A phenylalanine stood out from a helix of the target, a nucleotidyltransferase from Bacteroidota. Together with an isoleucine, a methionine and another phenylalanine, it formed a hydrophobic strip bordered by charged side chains. A 94-residue minibinder was modeled against this surface.

Target sequence: MDKETVFSIAEKYLYFLVKEKKYDIKKAYLFGSYAKGTAHKDSDIDLAFVVPNDIDTFDMQIQFMFLSRNFSVDIEPHPIKEEDFNISNHLASEIMNTGCEIKLSK

Starting binder: QSLDLSNFDPKTLSIIIQFFRLVRGAKSKKEVIKYLKSVVEKFEEVSDDGNEDVRLLIRLFKLLIRRLERQPDDMSVKEVRSLIRRLERYIVKV

Backbone model:
């Protein structure tokens, strides 16, 4: 898959999570190999979701994995608390430097 | 959302049961990671492409391996088992 197709899948998945499942997601990003242009056919679709600080991100990650089945088996969801989304966090720093923000247009 | 074990063939179910038994006796994070990797390998050998619940379970075990590998080496086995129990809540037994 190319980056444009992956981004379209990510938008549909985010729409479903926010509009149908009503998750409180502050920001979302495509990151990792697809965002950097280094993906191969077995690469994960790495999606970050910035969420409120009171969220159990381990349980949310599992729930998001269940919900991703109807969109792509390659989706790797990464919920991140707002308090952890800063440059001192290694994952957050990668997202800020190389990620592509996913915004809902509809 | 949960995985329903009633849809699993007996060989796959046996692998899952043995995994949870081994985790209860595990003495380190490294042992649990070893058991997780072994289970993933066995599922990929016997998995029918048509069983989406088995494929999701493989993805969940891979997620857990990746999460544990990012944790400090001195993470206690009690903490590791706690994460396993939280994942187990999404699995329904028959």
């Amino acid at each position: 898959m190319d980056k444009e197709t992956v981004f379209s899948i990510a938008e549909k998945y985010l729409y479903f999570l926010v509009k149908e499942k009503k998750y409180d997601i502050k920001k979302a990003y495509l990151f990792g190999s697809y965002a950097k242009g280094t993906a191969h056919k077995d690469s994960d679709i790495d999606l970050a979701f910035v969420v409120p600080n009171d969220i159990d991100t381990f349980d949310m990650q599992i729930q998001f994995m269940f919900l991703s089945r109807n969109f792509s088996v390659d989706i790797e969801p990464h919920p991140i608390k707002e308090e952890d989304f800063n440059i001192s966090n290694h994952l957050a720093s990668e997202i800020m430097n190389t990620g592509c923000e996913i915004k809902l247009s509809k | 959302q949960s995985l329903d074990l009633s849809n699993f063939d007996p060989k796959t179910l046996s692998i899952i049961i043995q995994f949870f038994r081994l985790v209860r006796g595990a003495k380190s994070k490294k042992e649990v990671i070893k058991y997780l990797k072994s289970v993933v390998e066995k599922f990929e050998e016997v998995s029918d492409d048509g069983n989406e619940d088995v494929r999701l379970l493989i993805r969940l075990f891979k997620l857990l391996i990746r999460r544990l590998e990012r944790q400090p080496d001195d993470m206690s086995v009690k903490e590791v088992r706690s994460l396993i129990r939280r994942l187990e809540r999404y699995i329904v037994k028959v």

Every structure and every verdict on binding here was computed, and none was measured.

The strip comprised the target's Phe58, Ile62, Met65 and Phe66. The binder covered it with its third and fourth helices and its N-terminal loop. Each candidate carried one edit and was compared with the incumbent, the best design so far.

The first edit modeled was L56I, and it appeared to impair binding. In the third helix, the binder's Leu56 had rested against the target's Met65, Phe66 and Arg69. Isoleucine kept Phe66 and Arg69 but lost Met65. It branches closer to the backbone, so the same atoms probably no longer filled the same space.

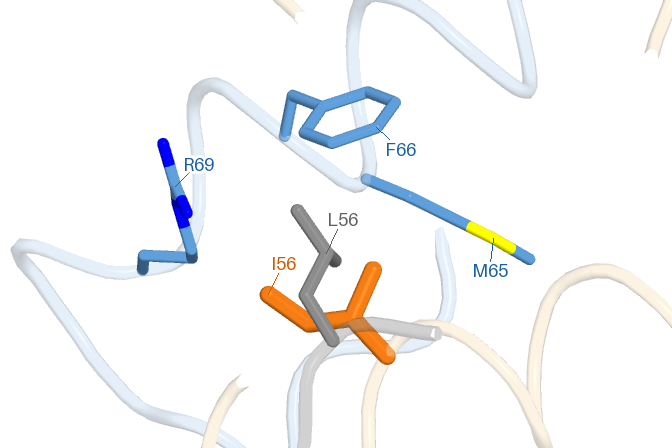
L56I beside the target's Met65, Phe66 and Arg69, with the old side chain gray, the new one orange and target residues blue. These views use one predicted model apiece and draw its polar contacts as dashes; the text counts only contacts that most of the models share.

For Y90N, the model expected binding to fall sharply. Tyr90, in the binder's fourth helix, had lain against the target's Ile62, Gln63 and Phe66 and hydrogen-bonded to Gln63. Asparagine reached only Ile62, and the binder's Gln1 also left Phe66. A short amide was evidently a poor substitute for a broad ring.

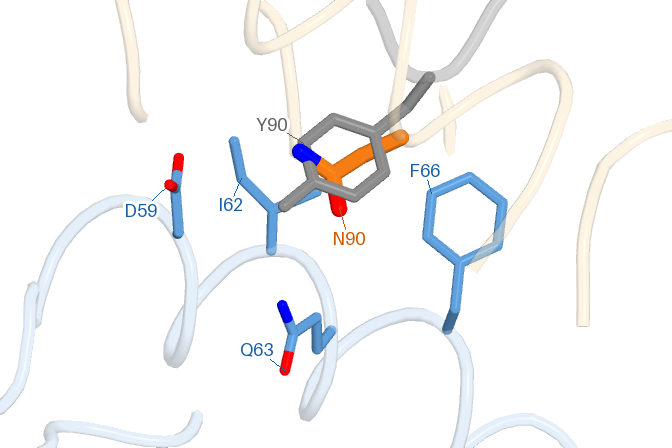
Y90N with the target's Asp59, Ile62, Gln63 and Phe66.

Per the model, R86Y probably impaired recognition severely. The binder's Arg86, also in the fourth helix, had formed a salt bridge with the target's Asp56 while leaning on Phe58. Tyrosine offered no charge and a stiffer shape, but the complex could not be placed reliably, so its contacts were unknown.

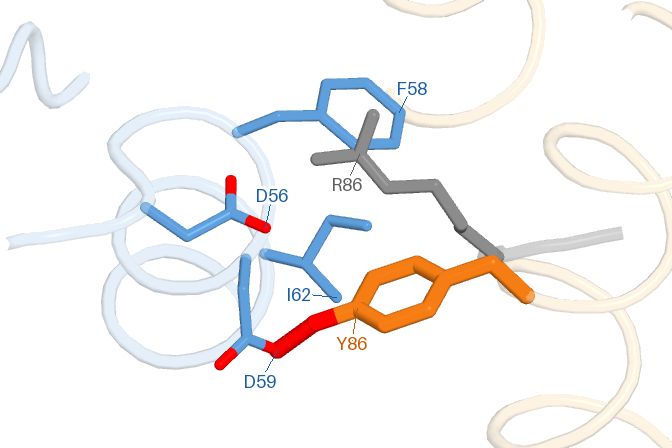
R86Y with the target's Asp56, Phe58, Asp59 and Ile62.

The R86A variant was predicted to bind the target worse. Alanine still met the target's Phe58 but gave up the Asp56 salt bridge, and the binder's Tyr90 switched its hydrogen bond from the target's Gln63 to Asp59. Both replacements suggested that positive charge mattered here, with tyrosine's bulk perhaps adding a further penalty.

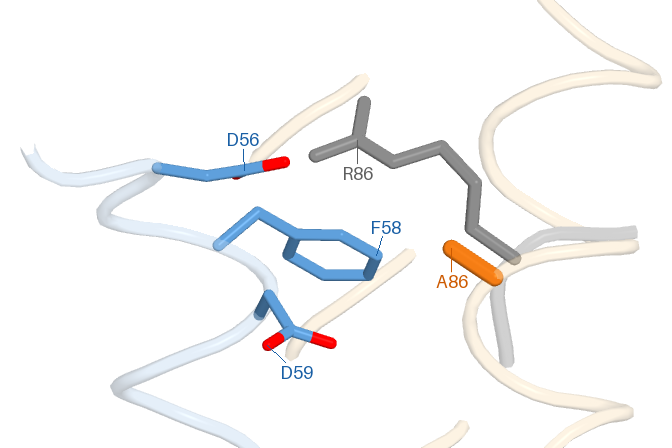
R86A with the target's Asp56, Phe58 and Asp59.

When D53Y was modeled, it appeared to impair binding greatly. Asp53, in the binder's third helix, had paired with the target's Arg69. Tyrosine found no lasting partner, and a new contact between the binder's Gln1 and the target's Leu67 did not compensate. The lost charge pair was the likely cause.

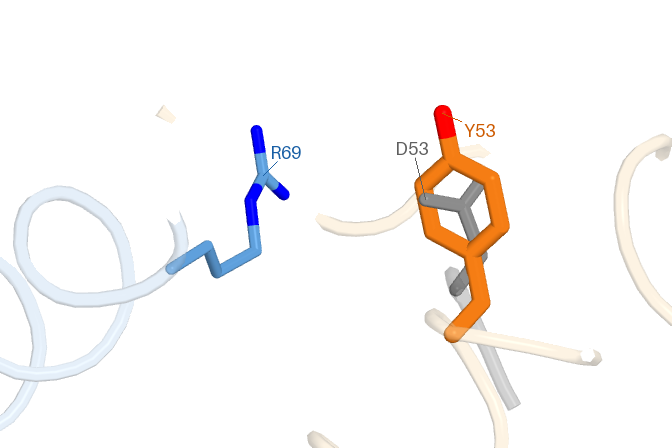
D53Y with the target's Arg69.

With L63A, binding was expected to rise. The binder's Leu63, in the third helix, had pressed against the target's Phe58, Gln61 and Met65, whereas alanine only grazed Gln61, Met65 and Glu76. Elsewhere, the binder's Arg66 now packed against the target's Glu76, and its Arg70 reached the target's Leu91. The binder's Tyr90 left the target's Gln63 to hydrogen-bond with Asp59, and its Leu60 came off Phe66. Removing bulk may have let the helix settle more comfortably. This candidate became the incumbent.

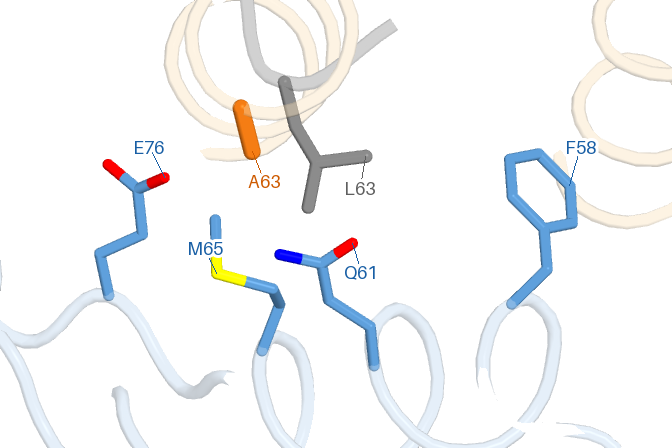
L63A with the target's Phe58, Gln61, Met65 and Glu76.

In the model, R67Y probably weakened recognition. In the new incumbent, Arg67 of the third helix hydrogen-bonded to the target's Thr57 and Gln61 and lay against Phe58. Tyrosine kept only Phe58. The binder's Arg70 also lost the target's Leu91, although its Leu60 regained Phe66. The position seemed to need arginine's polar tip as well as its hydrocarbon stem.

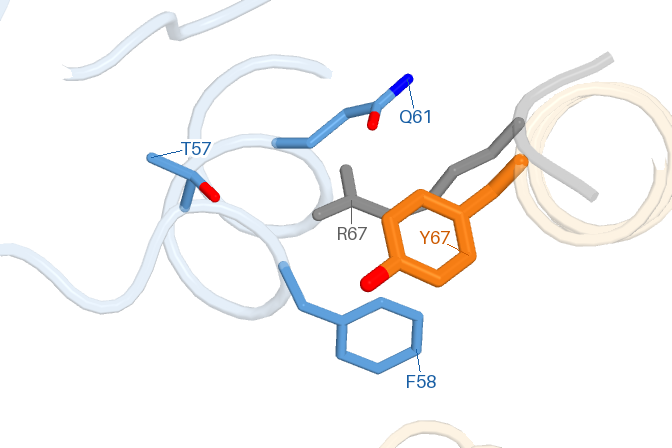
R67Y with the target's Thr57, Phe58 and Gln61.

The Q1P variant bound about as well in the prediction. Glutamine and proline both rested on the target's Phe66 from the tip of the binder's N-terminal loop, so this contact apparently did not need the amide. With no clear gain, the incumbent stayed.

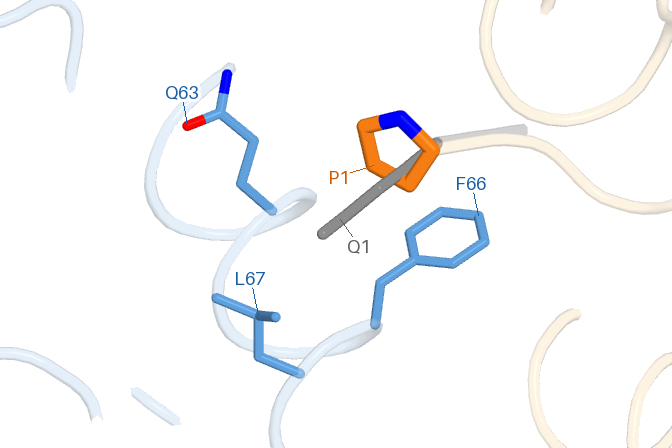
Q1P with the target's Gln63, Phe66 and Leu67.

Next came Y90H, which appeared in the model to impair binding. Histidine preserved tyrosine's hydrogen bond to the target's Asp59 and its contact with Ile62, but fell short of Phe66, which the binder's Leu60 now touched. The smaller ring probably covered too little of the strip.

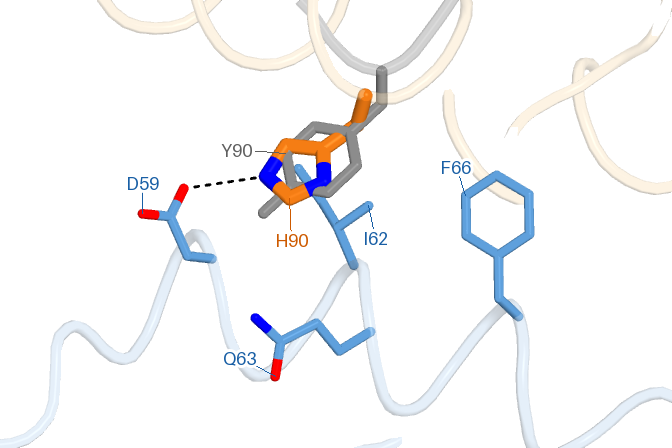
Y90H with the target's Asp59, Ile62, Gln63 and Phe66.

For S2P, the model expected binding to fall. Serine and proline alike only brushed the target's Phe66 from the N-terminal loop. However, the binder's Gln1 lost Phe66 while its Leu60 gained it, and its Tyr90 lost the bond to the target's Asp59. Proline restricts the backbone and may have redirected the loop.

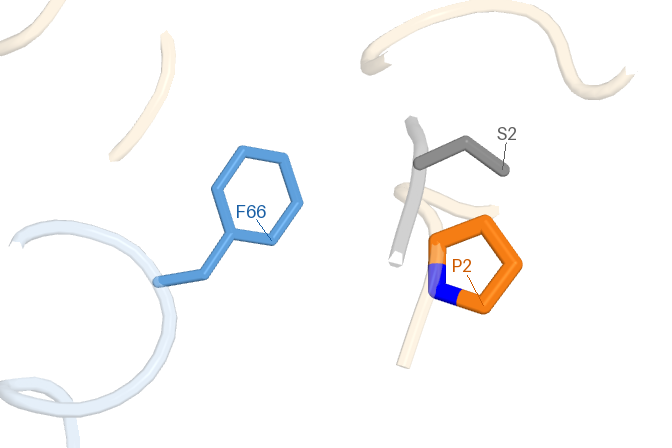
S2P with the target's Phe66.

Per the model, L87F probably left recognition intact. Leu87, in the binder's fourth helix, had sat against the target's Ile62. Phenylalanine only skimmed Phe58 and Ile62, while the binder's Leu60 picked up Phe66. The larger side chain brought no closer fit and was not kept.

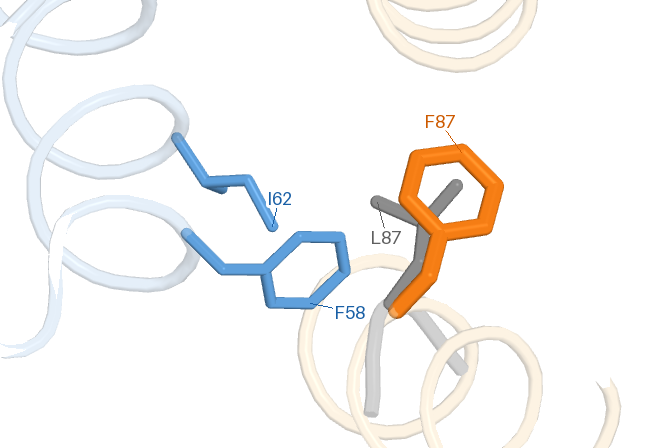
L87F with the target's Phe58 and Ile62.

The L3I variant was predicted to bind the target better. Both side chains lay against the target's Phe66 from the N-terminal loop, and the only other change was that the binder's Arg67 lost its hydrogen bond to the target's Gln61. These contacts did not explain the gain. The candidate became the incumbent, carrying both L63A and L3I.

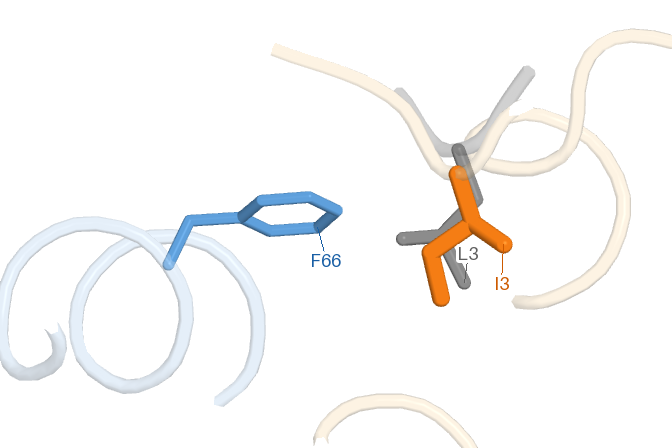
L3I with the target's Phe66.

Y90H was modeled again on this background, and it appeared to impair binding. This time histidine held the target's Ile62 and Phe66 but missed Asp59, while the binder's Arg67 recovered its bond to the target's Gln61. Across both backgrounds, histidine seemed able to do either part of tyrosine's job but not both together.

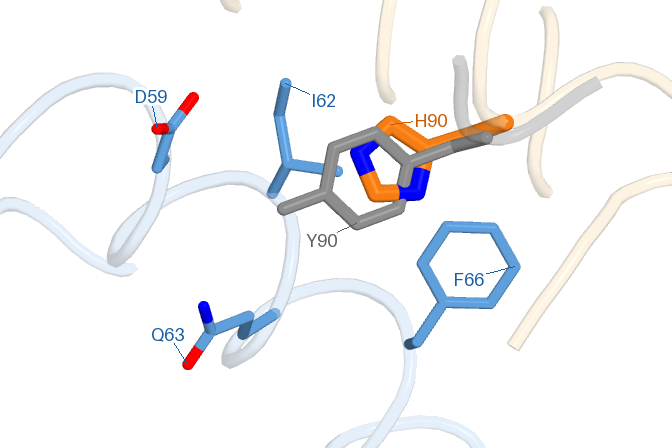
Y90H on the L3I background, with the target's Asp59, Ile62, Gln63 and Phe66.

For S2P on the same incumbent, binding was expected to drop. Position 2 still made only glancing contact with the target's Phe66, which again traded the binder's Gln1 for Leu60. The binder's Tyr90 lost its bond to the target's Asp59, and its Arg70 left Leu91. The repetition supported an indirect effect through the loop's shape.

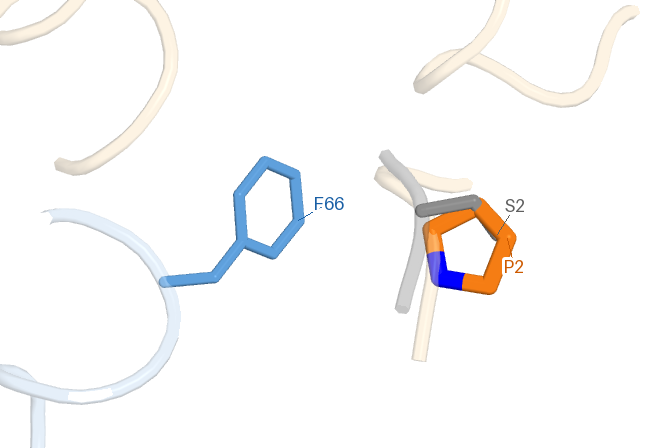
S2P on the L3I background, with the target's Phe66.

According to the model, L83I probably impaired recognition. Leucine and isoleucine both met the target's Phe58 from the fourth helix, and the binder's Arg67 regained its bond to the target's Gln61, so the contacts offered no explanation. Isoleucine's branching may simply have suited the helix less well.

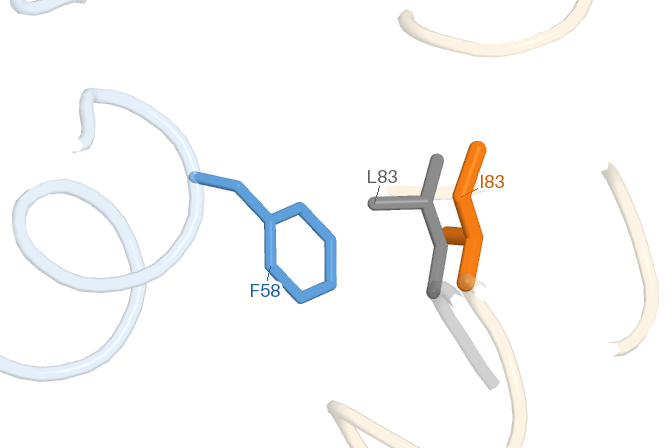
L83I with the target's Phe58.

The Y90F variant bound worse in the prediction. Phenylalanine kept the target's Ile62 and Phe66 but had no hydroxyl for Asp59. New contacts from the binder's Ala63 to the target's Glu76, and from its Arg67 to Gln61, did not make up the difference. Together with asparagine and histidine, this suggested that position 90 needed both a large ring and a hydrogen-bond donor.

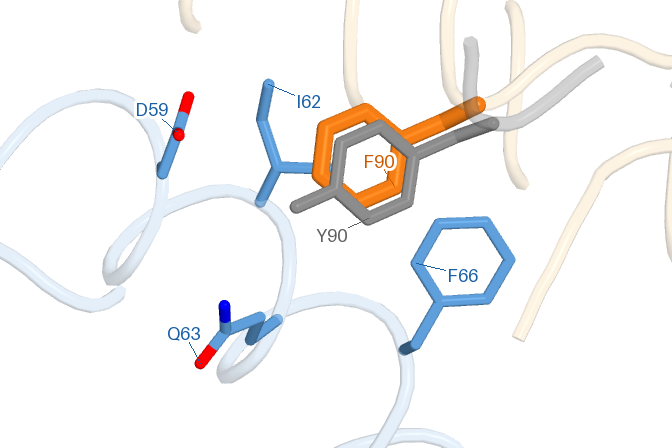
Y90F with the target's Asp59, Ile62, Gln63 and Phe66.

The edit L60H appeared, once modeled, to impair binding severely. Leu60, in the binder's third helix, had nestled against the target's Ile62 and Met65 in the middle of the strip. No dependable arrangement of the complex emerged with histidine. Burying a polar ring among hydrophobic side chains was a plausible cause.

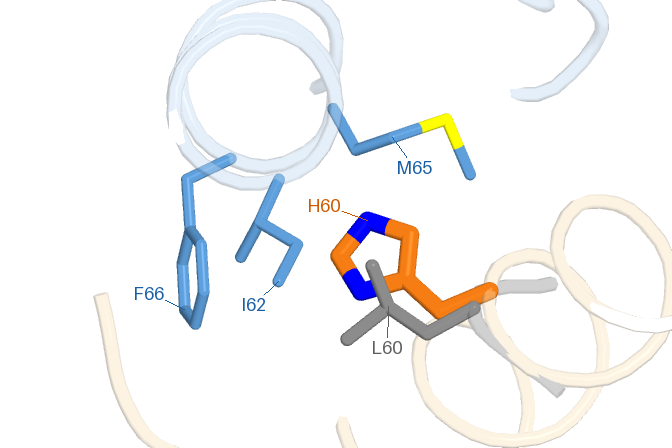
L60H laid onto the earlier design's pose, with the target's Ile62, Met65 and Phe66.

For R59I, the model expected binding to fall steeply. From the third helix, the binder's Arg59 had lain along the target's Met65 and Val73 and hydrogen-bonded to Ser68 and the backbone of Val73 and Ile75. Isoleucine touched Met65 and Glu76 but could make none of those bonds, which probably accounted for the fall. The binder's Arg55 took up the target's Val73, while its Leu87 lost Ile62.

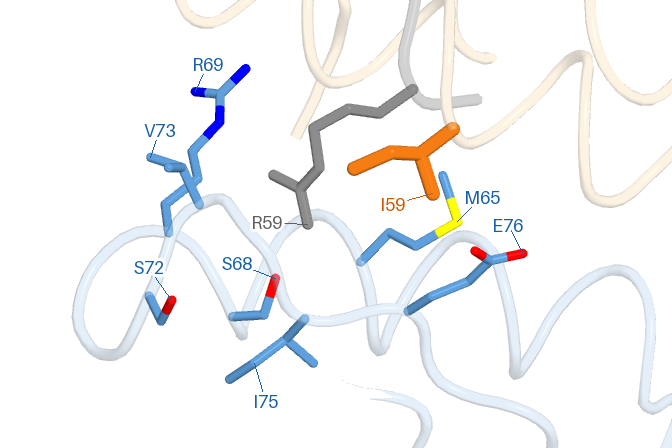
R59I with the target's Met65, Ser68, Val73, Ile75 and Glu76.

Per the model, R66E probably weakened recognition. Arg66, in the binder's third helix, had rested against the target's Glu76. Glutamate placed a negative charge beside that acid, where repulsion was likely, and the binder's Arg67 lost its hydrogen bond to the target's Thr57.

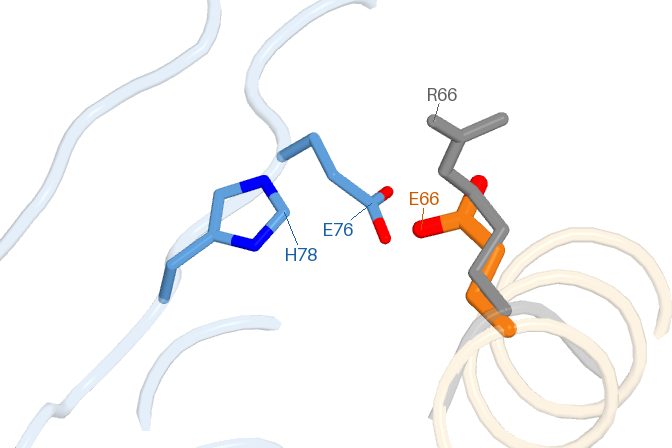
R66E with the target's Glu76 and His78.

The best design overall carried L63A and L3I. It was predicted to bind far better than the starting binder, with a confidently modeled interface.

Final binder: QSIDLSNFDPKTLSIIIQFFRLVRGAKSKKEVIKYLKSVVEKFEEVSDDGNEDVRLLIRLFKALIRRLERQPDDMSVKEVRSLIRRLERYIVKV

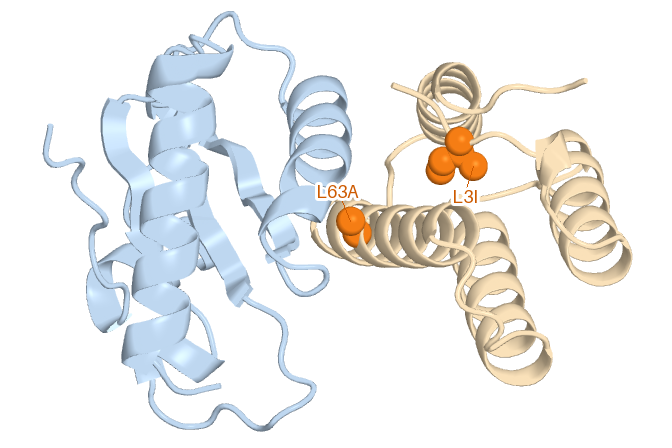
The final complex, with the target pale blue, the binder pale orange and the side chains that differ from the start as orange spheres.

The predictions favored a binder that covered the target's Phe58, Ile62, Met65 and Phe66 with well-fitted hydrophobic side chains: leucine at binder positions 56, 60 and 83, isoleucine at 3, and leucine or phenylalanine at 87. Position 63 did better with a small alanine than with leucine. At 90, tyrosine was preferred, with its ring on the strip and its hydroxyl at the target's Asp59.

Around the strip, the predictions favored complementary charges and long hydrogen-bond donors. The binder's Asp53 faced the target's Arg69, its Arg86 faced Asp56 and Asp59, and its Arg66 faced Glu76. The binder's Arg59 reached the target's Ser68 and nearby backbone, and its Arg67 reached Thr57. The model disfavored replacing these polar partners with uncharged side chains, setting an acid beside the target's Glu76, or placing histidine at binder position 60, proline at 2, or isoleucine at 56 or 83.